Substitutions in a minibinder against a bacterial Roadblock/LAMTOR2 domain

The target, a bacterial Roadblock/LAMTOR2 domain-containing protein: MYQILSELNKTSGITGSMLVGQDGIVIAADLHSGIQDDTVGALASSIISSVQKSLEMLKQTPLRQVTVEASQGKFFLTDVEVGVLVVTTEPSVNMGLVRLEIKNAAAKLKNR

The starting binder, 84 residues long: SELERMIEAVRRFIEEFPRDKDRAMRRFAREAMRVIREGRDDSEAAARMHLLLAEAATAVFFGRLDKAREVLREMEELLERVRS

The site follows the target's helical surface from T39 to L58 and extends to its loop residues I35, Q36 and S71 and its strand residues V68 and G73 to F75. The binder meets it mainly with its second and third helices. All structures and binding effects here are model predictions, and experiments might show otherwise.

Substitutions are always in the binder. Each variant is made from the current lead, initially the starting design, and compared with it.

Problem: For predicted binding to the target, is A47R+L51H an upgrade or a downgrade?

Solution: A downgrade. In the lead's third helix, A47 sits against target S54, M57 and L58, while L51 touches target V51 and S54. The variant has no reliable bound structure. Arginine may be too large for the alanine's space, but histidine could share the blame.

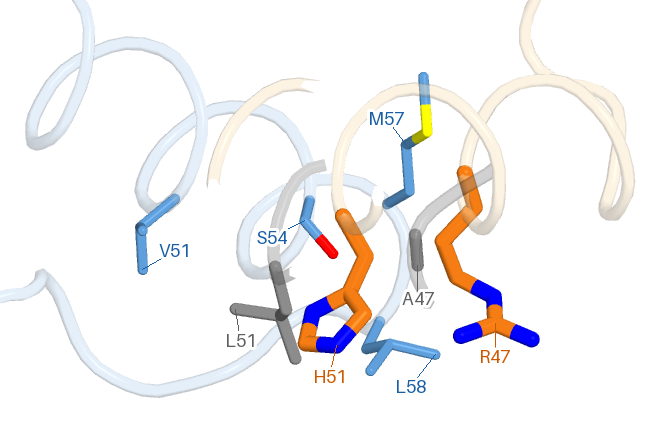
A47R+L51H near target V51, S54, M57 and L58, with old side chains gray, new ones orange and target residues blue. Dashes in these pictures mark polar contacts in a single prediction; a bond that most other predictions lack is treated as absent in the text.

Problem: What's the predicted binding verdict on F61N?

Solution: Strongly unfavorable, with much weaker binding expected. The binder's F61, in the third helix, rests among the target's nonpolar I35, V40, L43 and F75. With asparagine there, the complex cannot be modelled with confidence. A small polar amide probably leaves this oily patch poorly covered.

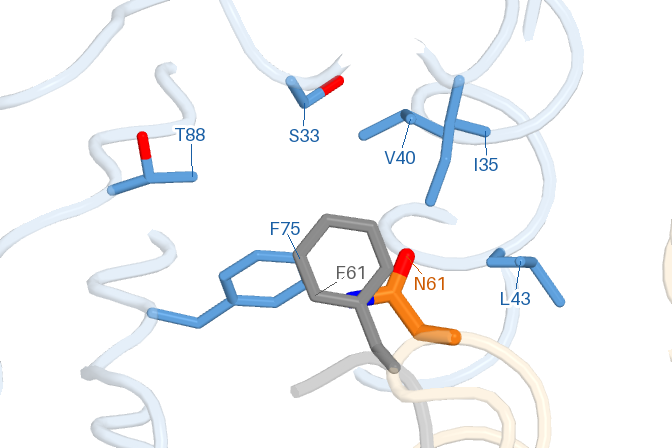
F61N with target I35, V40, L43 and F75.

Problem: In predicted binding, is R64Y an improvement or a regression over the current lead?

Solution: Neither; it performs on par. The binder's loop residue R64 hydrogen-bonds to target S71. Tyrosine keeps that bond and adds contact with target A70 and Q72, to no evident benefit, so the lead is unchanged.

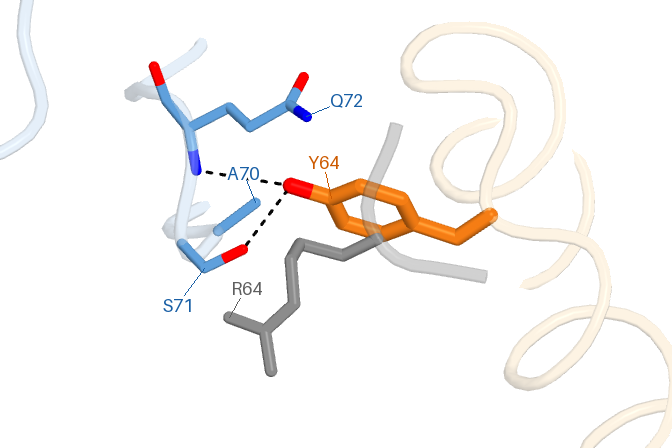
R64Y beside target A70, S71 and Q72.

Problem: Is M25I+L53M+A59E an expected upgrade or downgrade for binding?

Solution: An upgrade, and it becomes the current lead. In the binder's second helix, I25 touches target I35, T39 and L43 just as methionine did. In its third, residue 53 only grazes target S50 either way. A59 had no lasting contact, whereas E59 lies against target A70 and hydrogen-bonds to S71, including its backbone. A carboxylate is a good hydrogen-bond acceptor, making E59 the likeliest contributor, though its effect is not isolated.

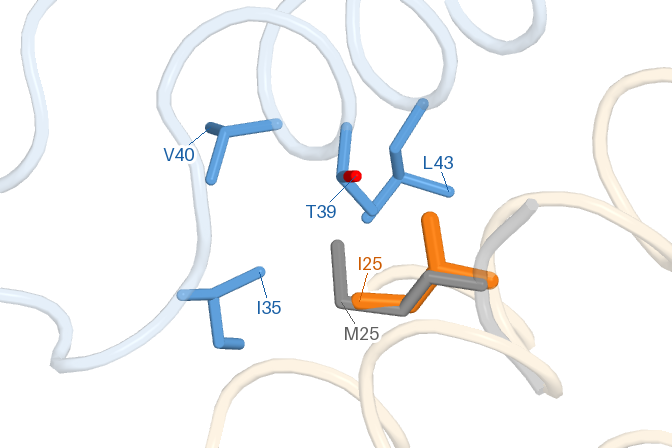
M25I with target I35, T39, V40 and L43.

Problem: What's the computed binding verdict on F28L?

Solution: Unfavorable, with weaker binding predicted. F28 reaches from the binder's second helix to target L43, and leucine fails to hold that contact. The binder's H50 also loses its hydrogen bonds to target S50. New contacts with target S33, I47 and S50 evidently do not compensate, suggesting that the ring's reach matters.

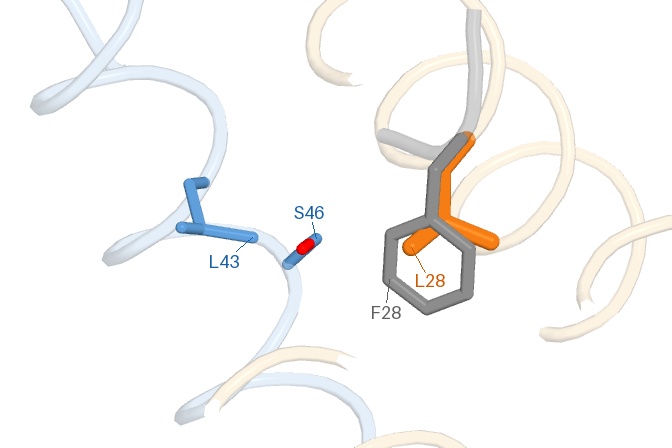
F28L near target L43 and S46.

Problem: Is F13Q+R64N a modelled improvement or regression in binding?

Solution: An improvement, and both substitutions carry forward. Glutamine gives up the contact that F13, in the binder's first helix, made with target L43. N64 keeps the hydrogen bond to target S71 but sheds arginine's packing against S71 and Q72. Meanwhile, binder D22 gains packing and a backbone hydrogen bond at target Q36, and binder F61 reaches target S33. The binder may settle more comfortably, but neither substitution can be credited alone.

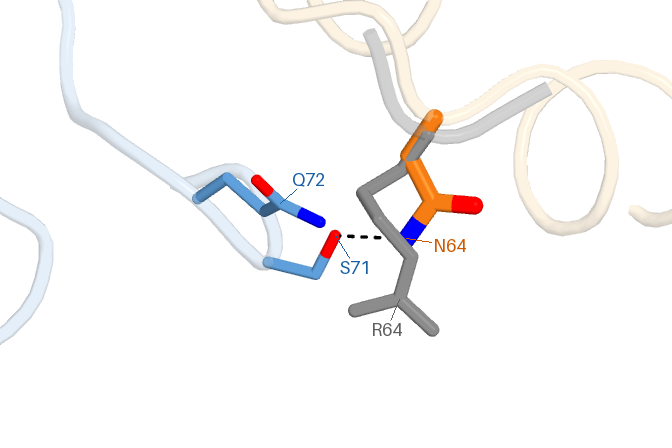
R64N beside target S71 and Q72.

Problem: For predicted binding, is D22R+F62L an upgrade or a downgrade?

Solution: A large downgrade. D22, in the binder's second helix, hydrogen-bonds to target T39 and the Q36 backbone; arginine touches both residues but bonds to neither. In the third helix, F62 covers target Q72 through F75, whereas leucine meets V68 and A70 instead. Binder E59 also loses its bonds to target S71. Damage at both places plausibly adds up.

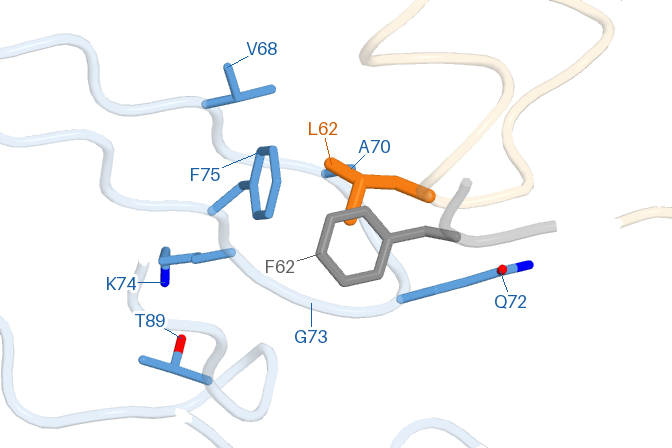
F62L with target V68, A70 and Q72 through F75.

Problem: What's the expected binding verdict on D22R+N64R?

Solution: Strongly unfavorable, with much weaker binding predicted. Binder R22 again lacks the hydrogen bonds to target Q36 and T39, and it loses contact with I35. Binder R64 keeps the bond to target S71 and touches Q72. A new salt bridge from binder R26 to target D38 does not rescue the variant. Since earlier leads carried R64, suspicion falls mainly on trading a hydrogen-bond acceptor for a donor at binder position 22.

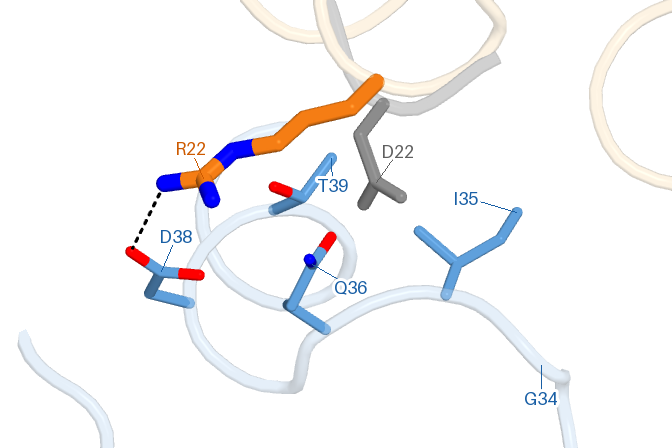
D22R near target I35, Q36, D38 and T39.

Problem: In computed binding, is R26Q+L51E+E59K an improvement or a regression?

Solution: A regression. Q26, in the binder's second helix, adds a hydrogen bond to target T39. Binder E51 gains one to target S54 but gives up leucine's packing on V51 and S54. Binder K59 still touches target A70, yet the bonds to S71 disappear. That loss fits a need for an acceptor at 59, although the other substitutions may contribute.

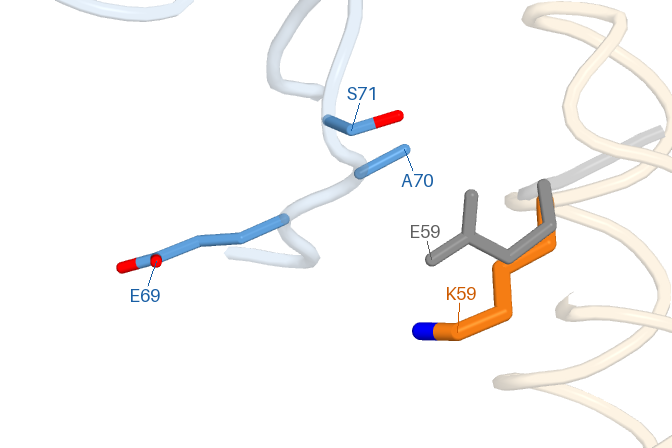
E59K with target E69, A70 and S71.

Problem: Is M33K+I36V+L51A a predicted upgrade or downgrade for binding?

Solution: Neither; a sideways move that leaves the lead in place. In the binder's second helix, K33 keeps contact with target S46 and trades S49 for a hydrogen bond to S45, while V36 keeps target S49 and K53 but loses S50. Binder A51 leaves target V51 and only brushes S54, and binder H50 loses a hydrogen bond to target S50. This serine-rich surface seems tolerant, unless gains and losses are cancelling.

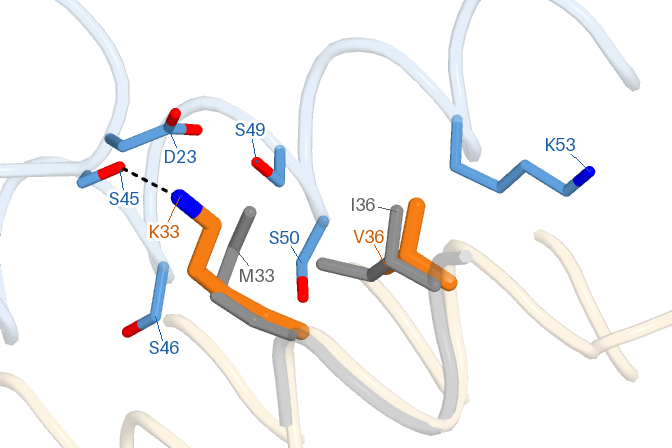
I36V+M33K with target S45, S46, S49, S50 and K53.

Problem: What's the modelled binding verdict on D22E+E55D?

Solution: Favorable, with stronger binding predicted, and this is the new lead. Binder E22 preserves the hydrogen bonds to target Q36 and T39, and its longer chain adds packing on T39. D55, in the third helix, skims target V68, where glutamate had no stable contact. Binder T58 gains target A70 and binder F62 gains target T88, while binder F61 loses target S33. The longer acid at 22 may fit better, but the credit belongs to the pair.

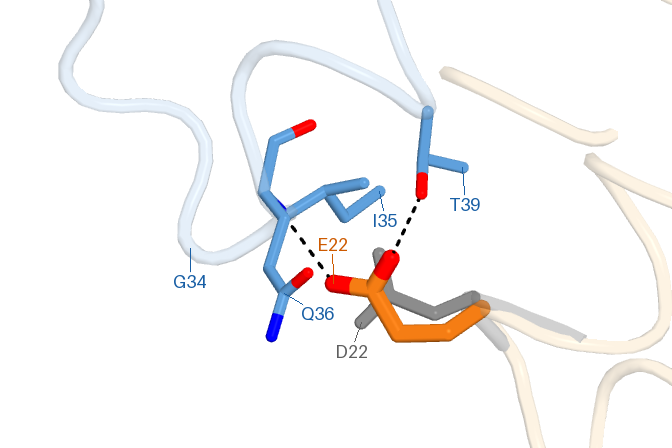
D22E with target I35, Q36 and T39.

Problem: In expected binding, is E22R+F62L an improvement or a regression over the current lead?

Solution: A severe regression, with no dependable model of the complex. The variant removes both the acid that bonds to target Q36 and T39 and the ring that covers target Q72 through F75 and T88. This echoes the earlier arginine and leucine pairing, again without separating their effects.

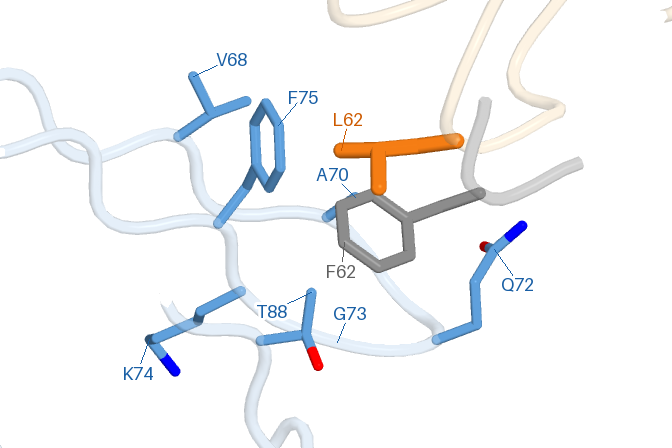
F62L near target Q72 through F75 and T88.

Problem: For computed binding, is D42F+F62Y an upgrade or a downgrade?

Solution: A downgrade. The binder's loop residue D42 scarcely meets target M57, and phenylalanine only brushes K53 and M57. Binder Y62 still covers target Q72 through F75 and hydrogen-bonds to the K74 backbone, but loses T88. Binder I36 and T58 lose target K53 and A70, respectively, while binder F61 regains target S33. The hydroxyl may shift the packing, or the loop may suffer without its aspartate.

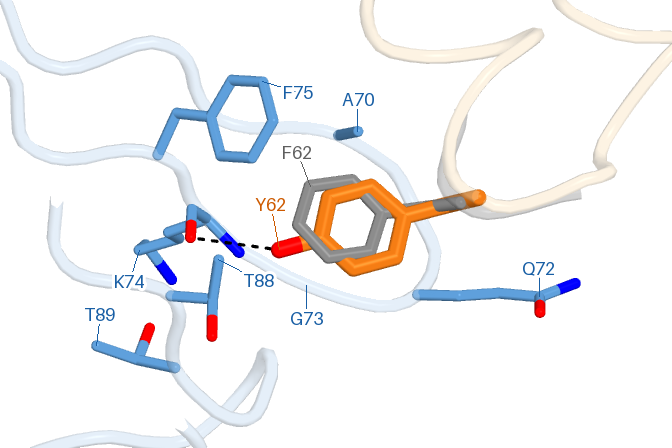
F62Y with target Q72 through F75 and T88.

Problem: What's the predicted binding verdict on L51Q?

Solution: Favorable, with stronger binding expected, and it takes over as lead. Leucine touched target V51 and S54; glutamine lets go of V51 but both packs against S54 and hydrogen-bonds to it. Binder E59 and F61 also gain contact with target S71 and S33, respectively. As this substitution stands alone, the gain is its own. A neutral amide probably suits the serine, since the earlier glutamate bonded there without packing.

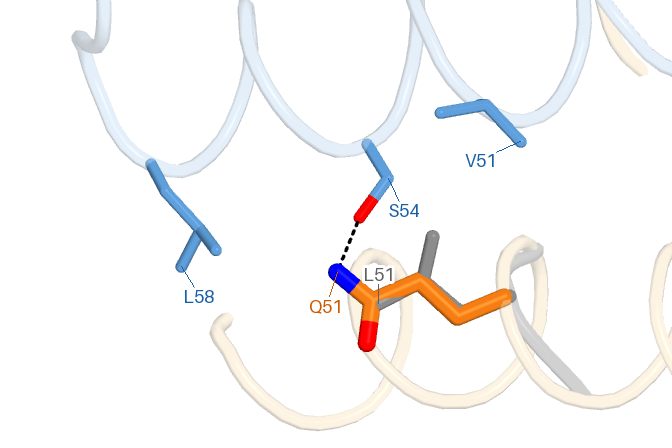
L51Q beside target V51, S54 and L58.

Problem: In modelled binding, is Q51Y+N64H an improvement or a regression?

Solution: A large regression. Binder Y51 loses the hydrogen bond to target S54 and hardly touches it. Binder H64 keeps the bond to target S71 and adds packing on S71 and Q72. Binder T58, E59 and F62 lose packing on target A70, S71 and T88, respectively. The new rings may unseat the third helix; since tyrosine was tolerated at 64, position 51 is the likelier cause.

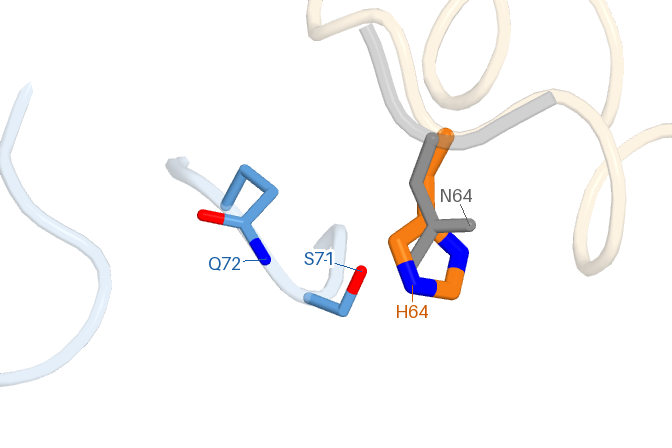
N64H with target S71 and Q72.

Problem: Is D42I+N64L an expected upgrade or downgrade for binding?

Solution: A steep downgrade, and the binder's placement becomes uncertain. Both substitutions make polar loop residues nonpolar. Leucine's side chain cannot hydrogen-bond to target S71, a bond seen with arginine, tyrosine, asparagine and histidine at binder position 64. Binder D42 only grazes target M57, so any harm from isoleucine may lie within the binder.

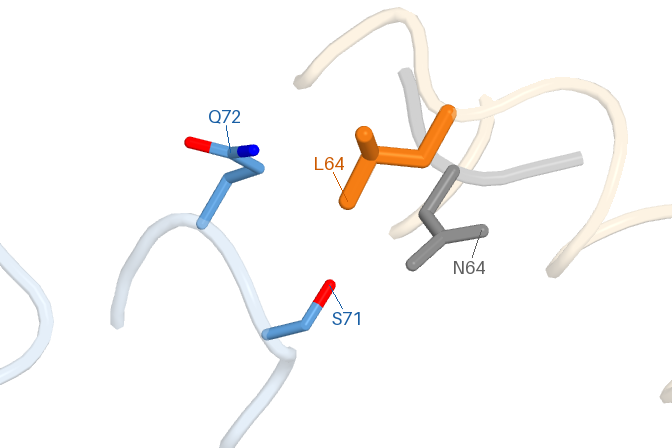
N64L near target S71 and Q72.

Problem: What's the computed binding verdict on R26Y+A47Y+F62M?

Solution: Strongly unfavorable, with much weaker binding predicted and no trustworthy bound arrangement. In the lead, R26 touches and hydrogen-bonds to target T39, A47 lies close against target S54, M57 and L58, and F62 covers target Q72 through F75. Tyrosine may crowd position 47, and methionine lacks a flat ring, but the damage cannot be apportioned.

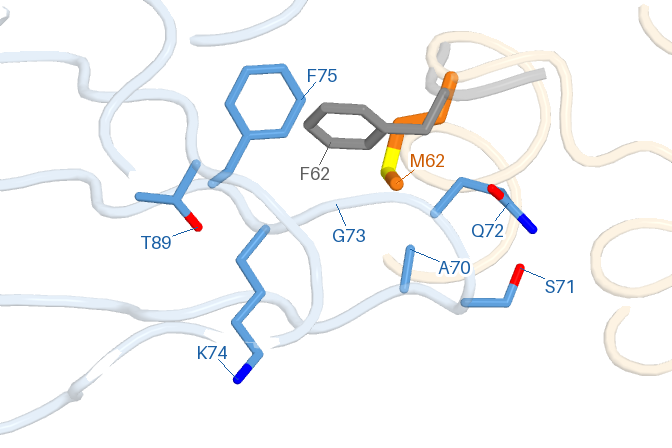
F62M, with the variant laid onto the earlier design's pose, near target Q72 through F75.

The best design overall is the lead that emerges from L51Q. It carries F13Q+D22E+M25I+L51Q+L53M+E55D+A59E+R64N, has a confidently modelled interface and is predicted to bind far better than the start.

Its sequence: SELERMIEAVRRQIEEFPRDKERAIRRFAREAMRVIREGRDDSEAAARMHQLMADAATEVFFGNLDKAREVLREMEELLERVRS

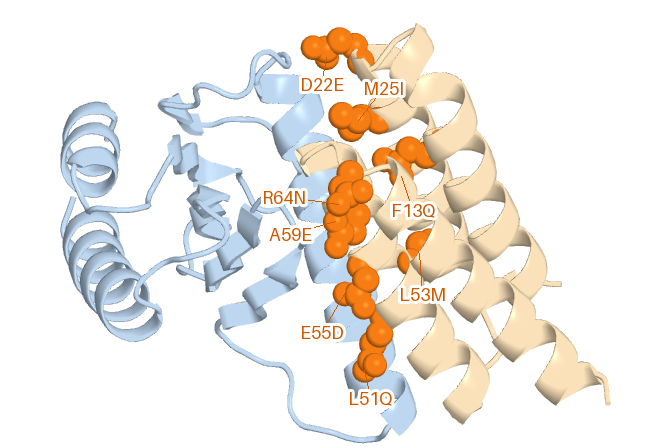
The whole final complex, with the target pale blue, the binder pale orange and side chains that differ from the start as orange spheres.

For this target, the predictions favor large nonpolar side chains on its oily patches: binder F61 among target I35, V40, L43 and F75, and binder F28 against target L43, with binder I25 alongside. They also favor binder F62 over target G73 to F75 and a small residue at binder 47, though these preferences rest on combined substitutions.

Around that core, they favor well-placed polar groups: glutamate at binder 22 for target Q36 and T39, glutamine at binder 51 for target S54, and glutamate at binder 59 and a hydrogen-bonding residue such as asparagine at 64 for target S71. Of these, only the glutamine's benefit is isolated.

They argue against shrinking the binder's F28 or making its F61 small and polar. Less directly, they warn against positive charge at binder 22 or 59, bulk at 47, rings at 51, replacing F62, and nonpolar residues at loop positions 42 and 64. An added contact or hydrogen bond is no guarantee of better predicted binding.